# Reviewing a helical minibinder against a GyrI-like protein

The target is a GyrI-like small molecule binding protein from Micromonosporaceae: MTGPVAHGALLLSINYGMFTFRDRWCDAGDDDGARQASRRTVVGASTYQVVAQAMSDRARLTVRVWAVRPASAEPGWDGTHEMELHCPTGEMVADEIAGGSPEVVRLPEPGVYGLRAHWRDRESTHEEIIRAIGDGEAVERLHGKEQFLFDMWRIGPLPPEDDDEEFQEELAHWS

The starting binder has 65 residues: MTREEILAEVARRVDEVLDKAEEMAEDNPEIDVEPMMLNVYLYASEQGIPPEEVKEIIQEAKERR

Predicted starting complex, target first:
Amino acid sequence: MTGPVAHGALLLSINYGMFTFRDRWCDAGDDDGARQASRRTVVGASTYQVVAQAMSDRARLTVRVWAVRPASAEPGWDGTHEMELHCPTGEMVADEIAGGSPEVVRLPEPGVYGLRAHWRDRESTHEEIIRAIGDGEAVERLHGKEQFLFDMWRIGPLPPEDDDEEFQEELAHWS
Amino acid sequence: MTREEILAEVARRVDEVLDKAEEMAEDNPEIDVEPMMLNVYLYASEQGIPPEEVKEIIQEAKERR
């Protein structure tokens, strides 16, 4: 079995107990559905946005992109959940507090992707940080102990754009 | 910053978290705001404000709502 076709990782600053993962084309603020889904399943998605419920101040996100769906979840994780995500450009970003949206990974092509989220050490890291409040070095040593792993695979092309009229108007302009 | 100014900034950050939690509460009435407060506790600790005092500020803010 071959390895992932692409991968990336970031240490994310967490705000309001969550982070967003999305294609750069897609707006981070568009979709209450992803936020509500994440409250039920830790990581949840709408059409264009994934939201994850995190419990530490800095969590590590790893993304691996596969040619085909991995048959099973990665062992050793506390929980998993599968979802779908539309990725119009393939430039995948995560949103941070400073308003930055650093790229995590570049997908080999645009499309609709399956995504299997895994998470671990959410609750234990939270508890350790609470006990370490007042000791900044101890808190820093806990950065990245809470982890998320997203495995992704392409399942099909994007559906036709709802703005076909705009495209046709643009072609008429040029003719 | 004076201690008064630090406590005012802690209270402001508490209100921001509670405002955000209220926005998110529509389908989840049992939302746990404590993970959302983590950065407030860490900020306050860096400024010398103990967690017990932050808890009092949070309780007062909840009561005003």

The site spans three parts of the target. Its Y16 and M18 offer a largely nonpolar patch, while a helix carrying D32, R35, Q36 and R39 is polar and charged. The third part comprises the M55–D57 loop and the nearby H126, I129, I133 and V139. The binder approaches mainly with its first two helices.

All structures and binding effects here come from a prediction model, and none is measured. Each trial modifies the current lead, the best design up to that point, and is judged against it.

## 1. M36->A

Should M36->A be adopted, the target is predicted to be held about as tightly. In the binder's second helix, M36 rests against the target's Y16, and the much smaller alanine still reaches that ring. The binder's M24 also picks up a contact with the target's R35. Methionine's length seems dispensable, but with no gain the starting design remains the lead.

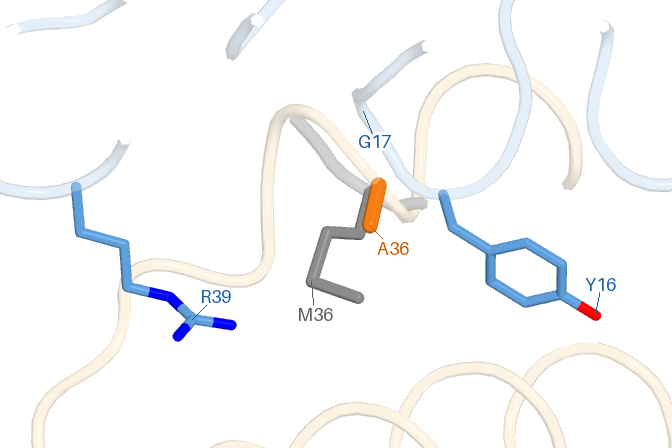
M36->A beside the target's Y16, G17 and R39, with the old side chain in gray, the new one in orange and target residues in blue. Each close-up shows one of several predicted models, with close polar atoms joined by dashes; some don't hold up in repeat predictions, and the text doesn't count them.

## 2. K20->L

Our model suggests that K20->L enhances recognition of the target. On the binder's first helix, K20 lies against the target's Y16 but brings a positive charge close to its R35. Leucine keeps the Y16 contact and adds the target's M18, while the binder's E23 forms a salt bridge with R35. The benefit probably comes from relieving repulsion and placing a nonpolar group on a nonpolar patch. This variant becomes the lead.

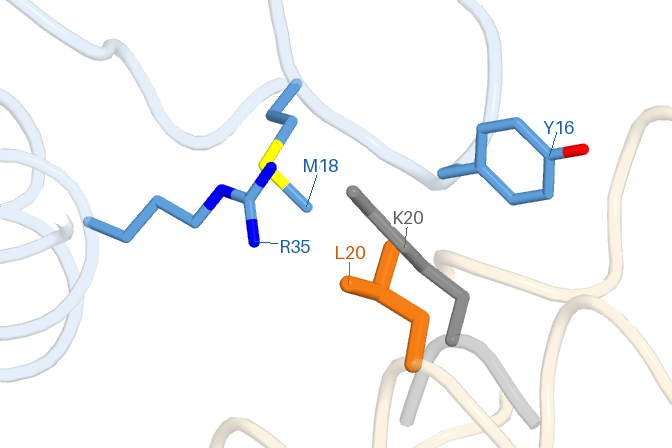
K20->L with the target's Y16, M18 and R35.

## 3. N28->S + L38->R

Against the current lead, the N28->S + L38->R variant loses heavily on predicted affinity. The binder's loop residue N28 only grazes the target's Q36 and R39, whereas L38, in the second helix, nestles among the target's S56, D57 and I129. The variant cannot be placed reliably on the target, so its contacts are unknown. A long, charged arginine may fit poorly in leucine's space, but the two swaps cannot be separated. Both are dropped.

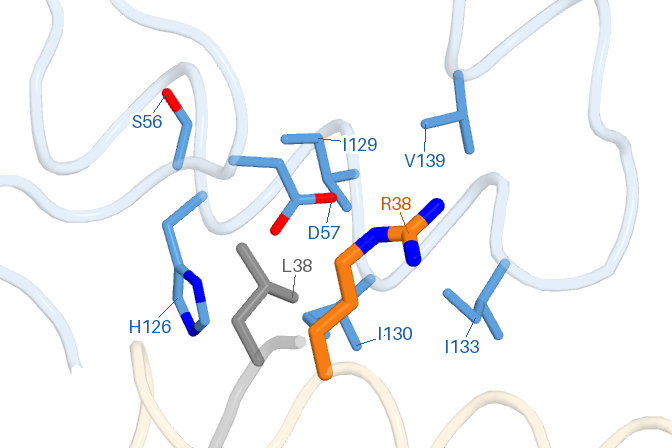
L38->R with the target's S56, D57, H126, I129, I130, I133 and V139.

## 4. L20->I

Following L20->I, this binder is expected to bind the target about as tightly as the current lead. Isoleucine preserves the contact with the target's Y16 and gives up the one with M18. That suggests M18 contributes little here, and that an uncharged, nonpolar side chain beside Y16 matters more than its exact branching. Leucine stays.

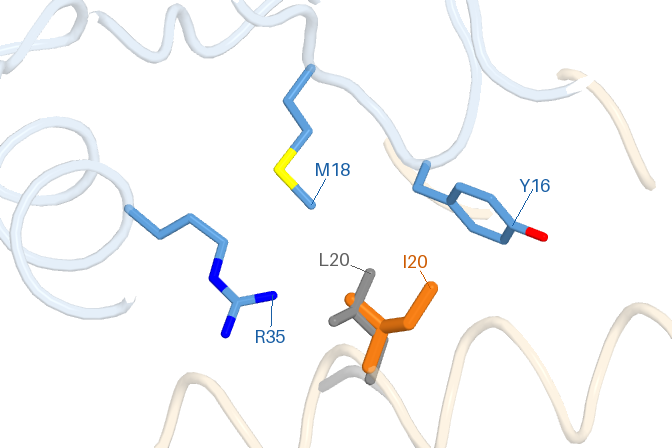
L20->I with the target's Y16, M18 and R35.

## 5. M24->D

Under M24->D, predicted binding to the target is far better. Methionine at this first-helix position leans on the target's M18 and R39 and makes a backbone hydrogen bond with its Q36. Aspartate sits against R35 and Q36, hydrogen-bonds to Q36, and forms salt bridges with both R35 and R39. Elsewhere, the binder's L20 trades the target's M18 for R35, and its P51 meets the target's I133.

A carboxylate is a natural partner for the two arginines, and this pairing apparently outweighs having the target's negative D32 nearby. The lead now carries L20 and D24.

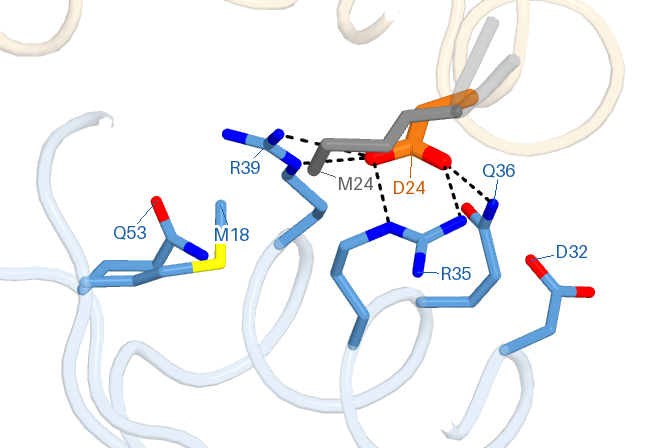
M24->D with the target's M18, D32, R35, Q36, R39 and Q53.

## 6. D24->F + N28->E

Should D24->F + N28->E be adopted, the target is predicted to be held more weakly. Phenylalanine lies against the target's M18 and R35 but cannot reproduce aspartate's salt bridges or its hydrogen bond to Q36. The binder's N28, which in the lead hydrogen-bonds to Q36 and touches R39, becomes a glutamate with no lasting partner on the target. The binder's L20 and D27 also lose touch with R35 and Q36, respectively. Either swap could weaken this polar network, and neither is kept.

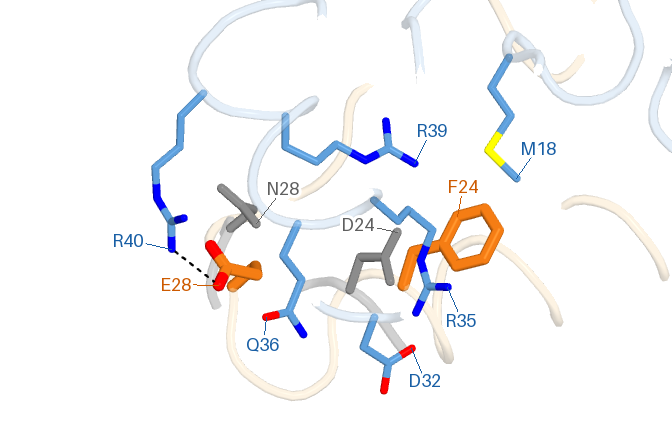
D24->F + N28->E with the target's M18, D32, R35, Q36, R39 and R40.

## 7. K55->L

Our model suggests that K55->L has little effect on recognition of the target. This position is in the binder's third helix, and neither lysine nor leucine engages the target consistently. Added hydrophobicity presumably has nothing to bury itself against, and the lead is unchanged.

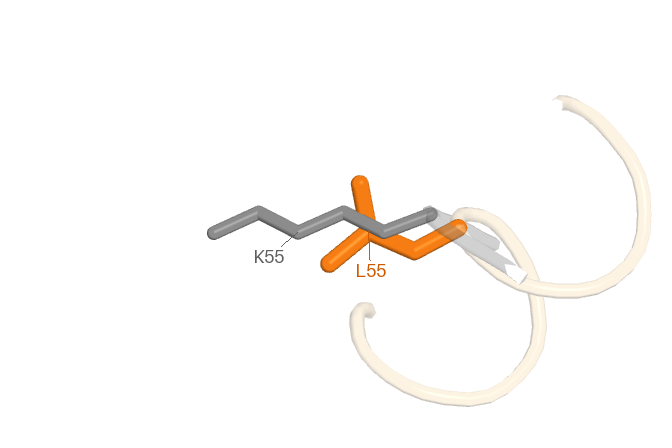
K55->L, with no target residue close enough to be drawn.

## 8. D24->M + P35->I

Against the current lead, the D24->M + P35->I variant loses on predicted affinity. The restored methionine touches the target's R35, but the salt bridges from position 24 vanish, as do the links from the binder's D27 and N28 to the target's Q36. In the second helix, P35 contacts the target's M55 and H126, while isoleucine retains only M55. A new salt bridge from the binder's own D32 to the target's R39 does not make up the difference. Trial 5 points to the missing aspartate as a likely cause, leaving isoleucine's effect uncertain. The pair is set aside.

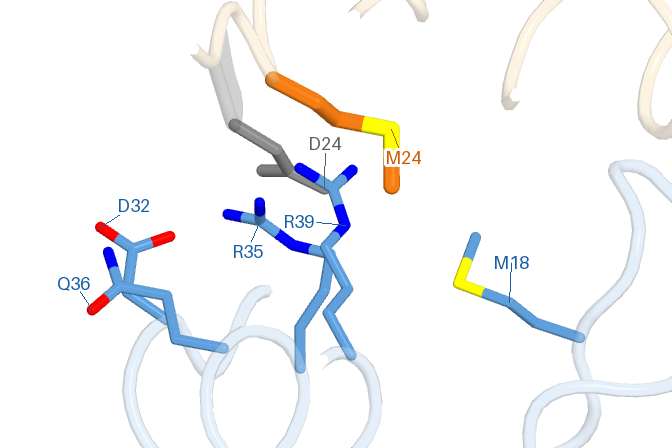
D24->M with the target's M18, D32, R35, Q36 and R39.

## 9. M36->L

Following M36->L, this binder is expected to bind the target less tightly. Methionine's contact with the target's Y16 gives way to glancing encounters with Y16, G17 and R39. Since alanine is tolerated in the starting design, shorter reach is an unlikely explanation. Leucine's branched shape may instead sit awkwardly where a flexible or very small side chain fits. M36 is retained.

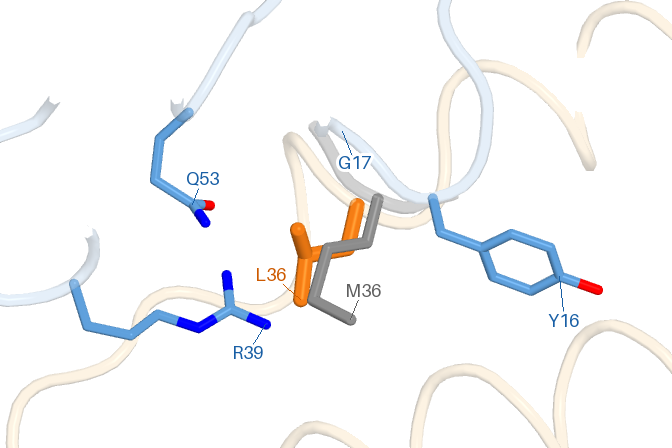
M36->L with the target's Y16, G17, R39 and Q53.

## 10. E23->K

Under E23->K, predicted binding to the target is essentially unaffected. In the current lead, this first-helix glutamate lies near the target's negative D30. Lysine turns that into a salt bridge but now sits near the target's positive R35, and the binder's M36 gains a contact with the target's R39. With both charges in reach, reversing the sign plausibly exchanges one repulsion for another. E23 stays.

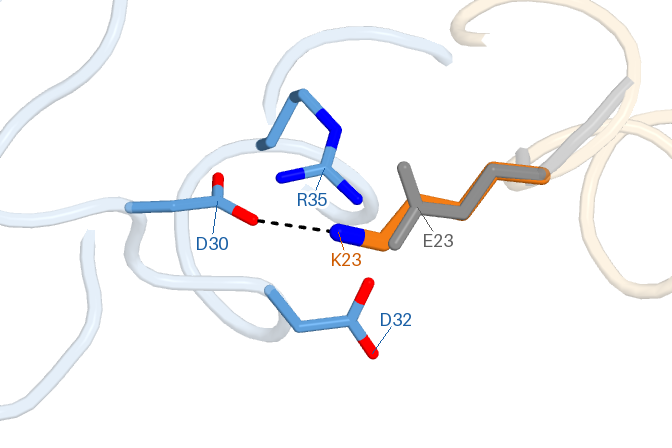
E23->K with the target's D30, D32 and R35.

## 11. Y41->V

Should Y41->V be adopted, the target is predicted to be held about equally tightly. Tyrosine in the binder's second helix rests on the target's I133, and valine keeps that contact with a much smaller side chain. The aromatic ring and hydroxyl therefore seem to add little. The lead keeps Y41.

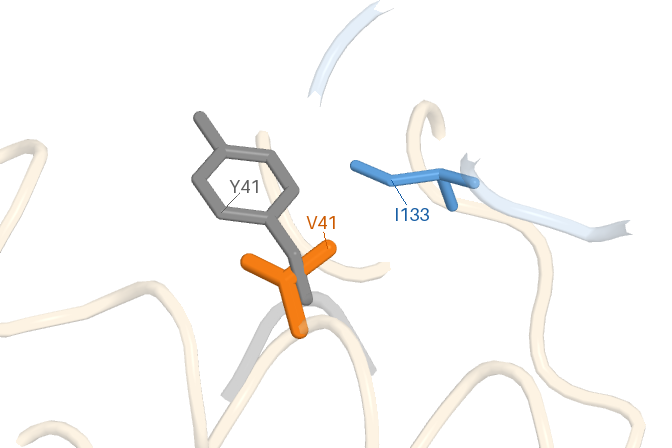
Y41->V with the target's I133.

## 12. D24->E + D27->N

Our model suggests that D24->E + D27->N hinders recognition of the target. Glutamate maintains the salt bridges to the target's R35 and R39 but no longer engages Q36. Further along the first helix, asparagine keeps D27's contact with Q36 and removes a negative charge near the target's D32. However, the binder's N28 loses its hydrogen bond to Q36, and its L20 leaves R35.

Salt bridges alone appear insufficient. Glutamate's extra methylene may disturb the fit around Q36, although D27->N could also contribute. Both aspartates remain.

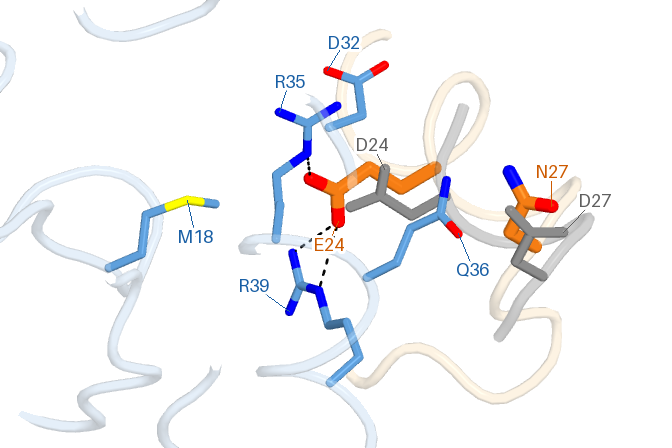
D24->E + D27->N with the target's M18, D32, R35, Q36 and R39.

## 13. L38->N

Against the current lead, the L38->N variant loses on predicted affinity. Leucine contacts the target's S56, D57 and I129. Asparagine keeps only S56 of these, while forming hydrogen bonds to the target's H126 and the backbone of its M55. Elsewhere, the binder's L20 regains the target's M18 and its D27 slips away from Q36.

A polar group must shed water to enter an interface, so the new hydrogen bonds may not repay the lost nonpolar contact. This is consistent with trial 3, and L38 is kept.

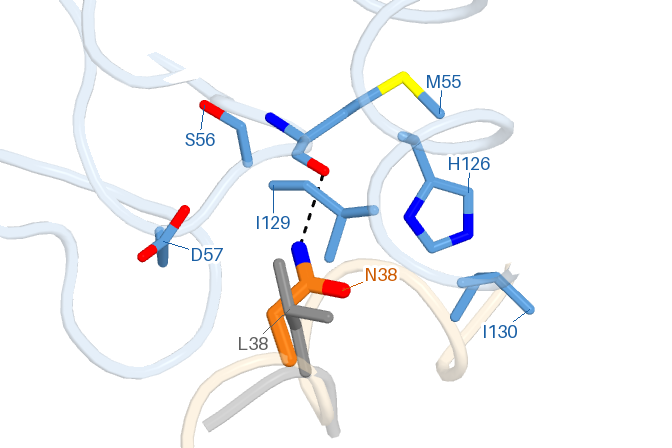
L38->N with the target's M55, S56, D57, H126, I129 and I130.

## 14. Y41->K + P51->L

Following Y41->K + P51->L, this binder is expected to bind the target more tightly. Lysine only brushes the target's I130 and I133, where tyrosine lay against I133. In the binder's third helix, leucine maintains proline's contact with I133. The binder's L38 now also reaches the target's H126, and its L42 reaches I133.

The second helix may be settling more snugly, with the smaller I133 contact from position 41 offset by the surrounding leucines. Neither swap is tested alone, so the credit belongs to the pair, and both enter the lead.

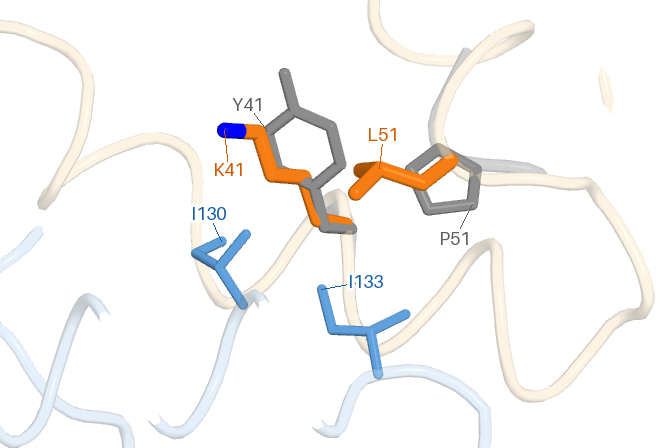
Y41->K + P51->L with the target's I130 and I133.

## 15. D24->Q + P35->I

Under D24->Q + P35->I, predicted binding to the target is far worse. Neutral glutamine touches the target's R35 and makes a backbone hydrogen bond with R39, but forms no salt bridge. The binder's D27 leaves the target's Q36, and its N28 loses a hydrogen bond to that residue's backbone. Isoleucine contacts the target's M55 as proline does, and the binder's D32 again pairs with the target's R39.

Losing the charge at position 24 is a plausible cause, though P35->I may share responsibility, and the contacts do not explain why the drop is larger than in trial 8. Neither swap is kept.

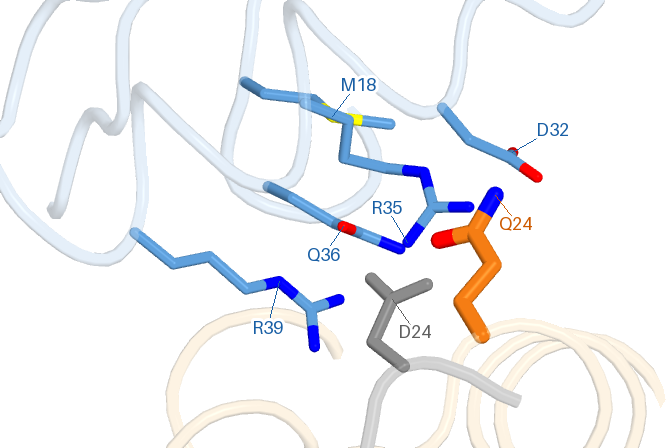
D24->Q with the target's M18, D32, R35, Q36 and R39.

## 16. L20->Q + K41->F

Should L20->Q + K41->F be adopted, the target is predicted to be held more weakly. Glutamine abandons leucine's contact with the target's Y16 and lies against R35 instead. Phenylalanine makes fuller contact with the target's I130 and I133 than lysine does, but the binder's L42 loses I133. Both the loss at Y16 and crowding around I133 could contribute, and the lead stands.

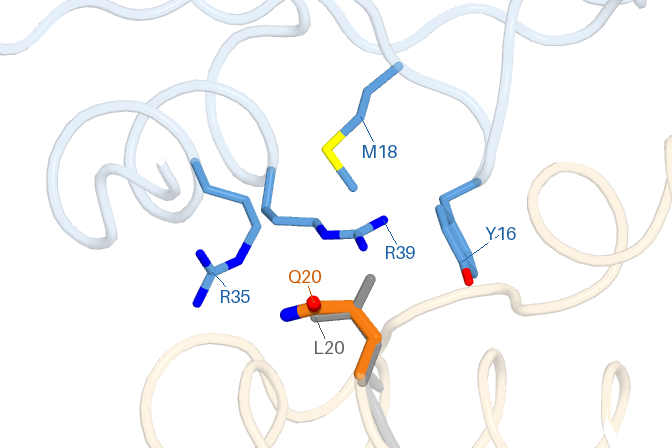
L20->Q with the target's Y16, M18, R35 and R39.

## The resulting design

The best design overall carries K20->L + M24->D + Y41->K + P51->L: MTREEILAEVARRVDEVLDLAEEDAEDNPEIDVEPMMLNVKLYASEQGIPLEEVKEIIQEAKERR

Its interface is modelled with confidence, and its predicted binding is far better than the starting design's.

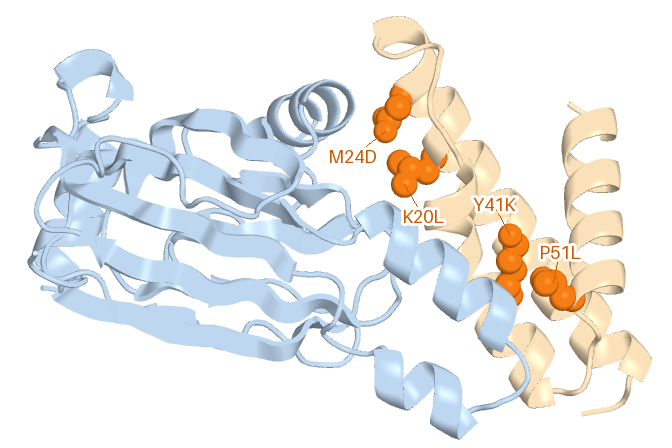
The final complex, with the target in pale blue, the binder in pale orange and the side chains that differ from the start as orange spheres.

## What this target wants

The predictions most clearly favor aspartate at binder position 24, pairing with the target's R35 and R39 and hydrogen-bonding to Q36, with the binder's D27 and N28 alongside. Every replacement of D24 fares worse, even glutamate, although each comes with a second swap.

Around the target's Y16, they favor leucine or isoleucine at binder position 20 and methionine at 36, where alanine is also tolerated. Lysine at 20 and leucine at 36 are best avoided.

Toward the target's I129 and I133, they favor leucine at binder position 38 over a polar side chain, and K41 together with L51. Position 41 does not appear to need an aromatic ring. The binder's V17, N39, L42 and S45 also contact the target but are untested, while the swaps tried at 23 and 55 offer no predicted gain.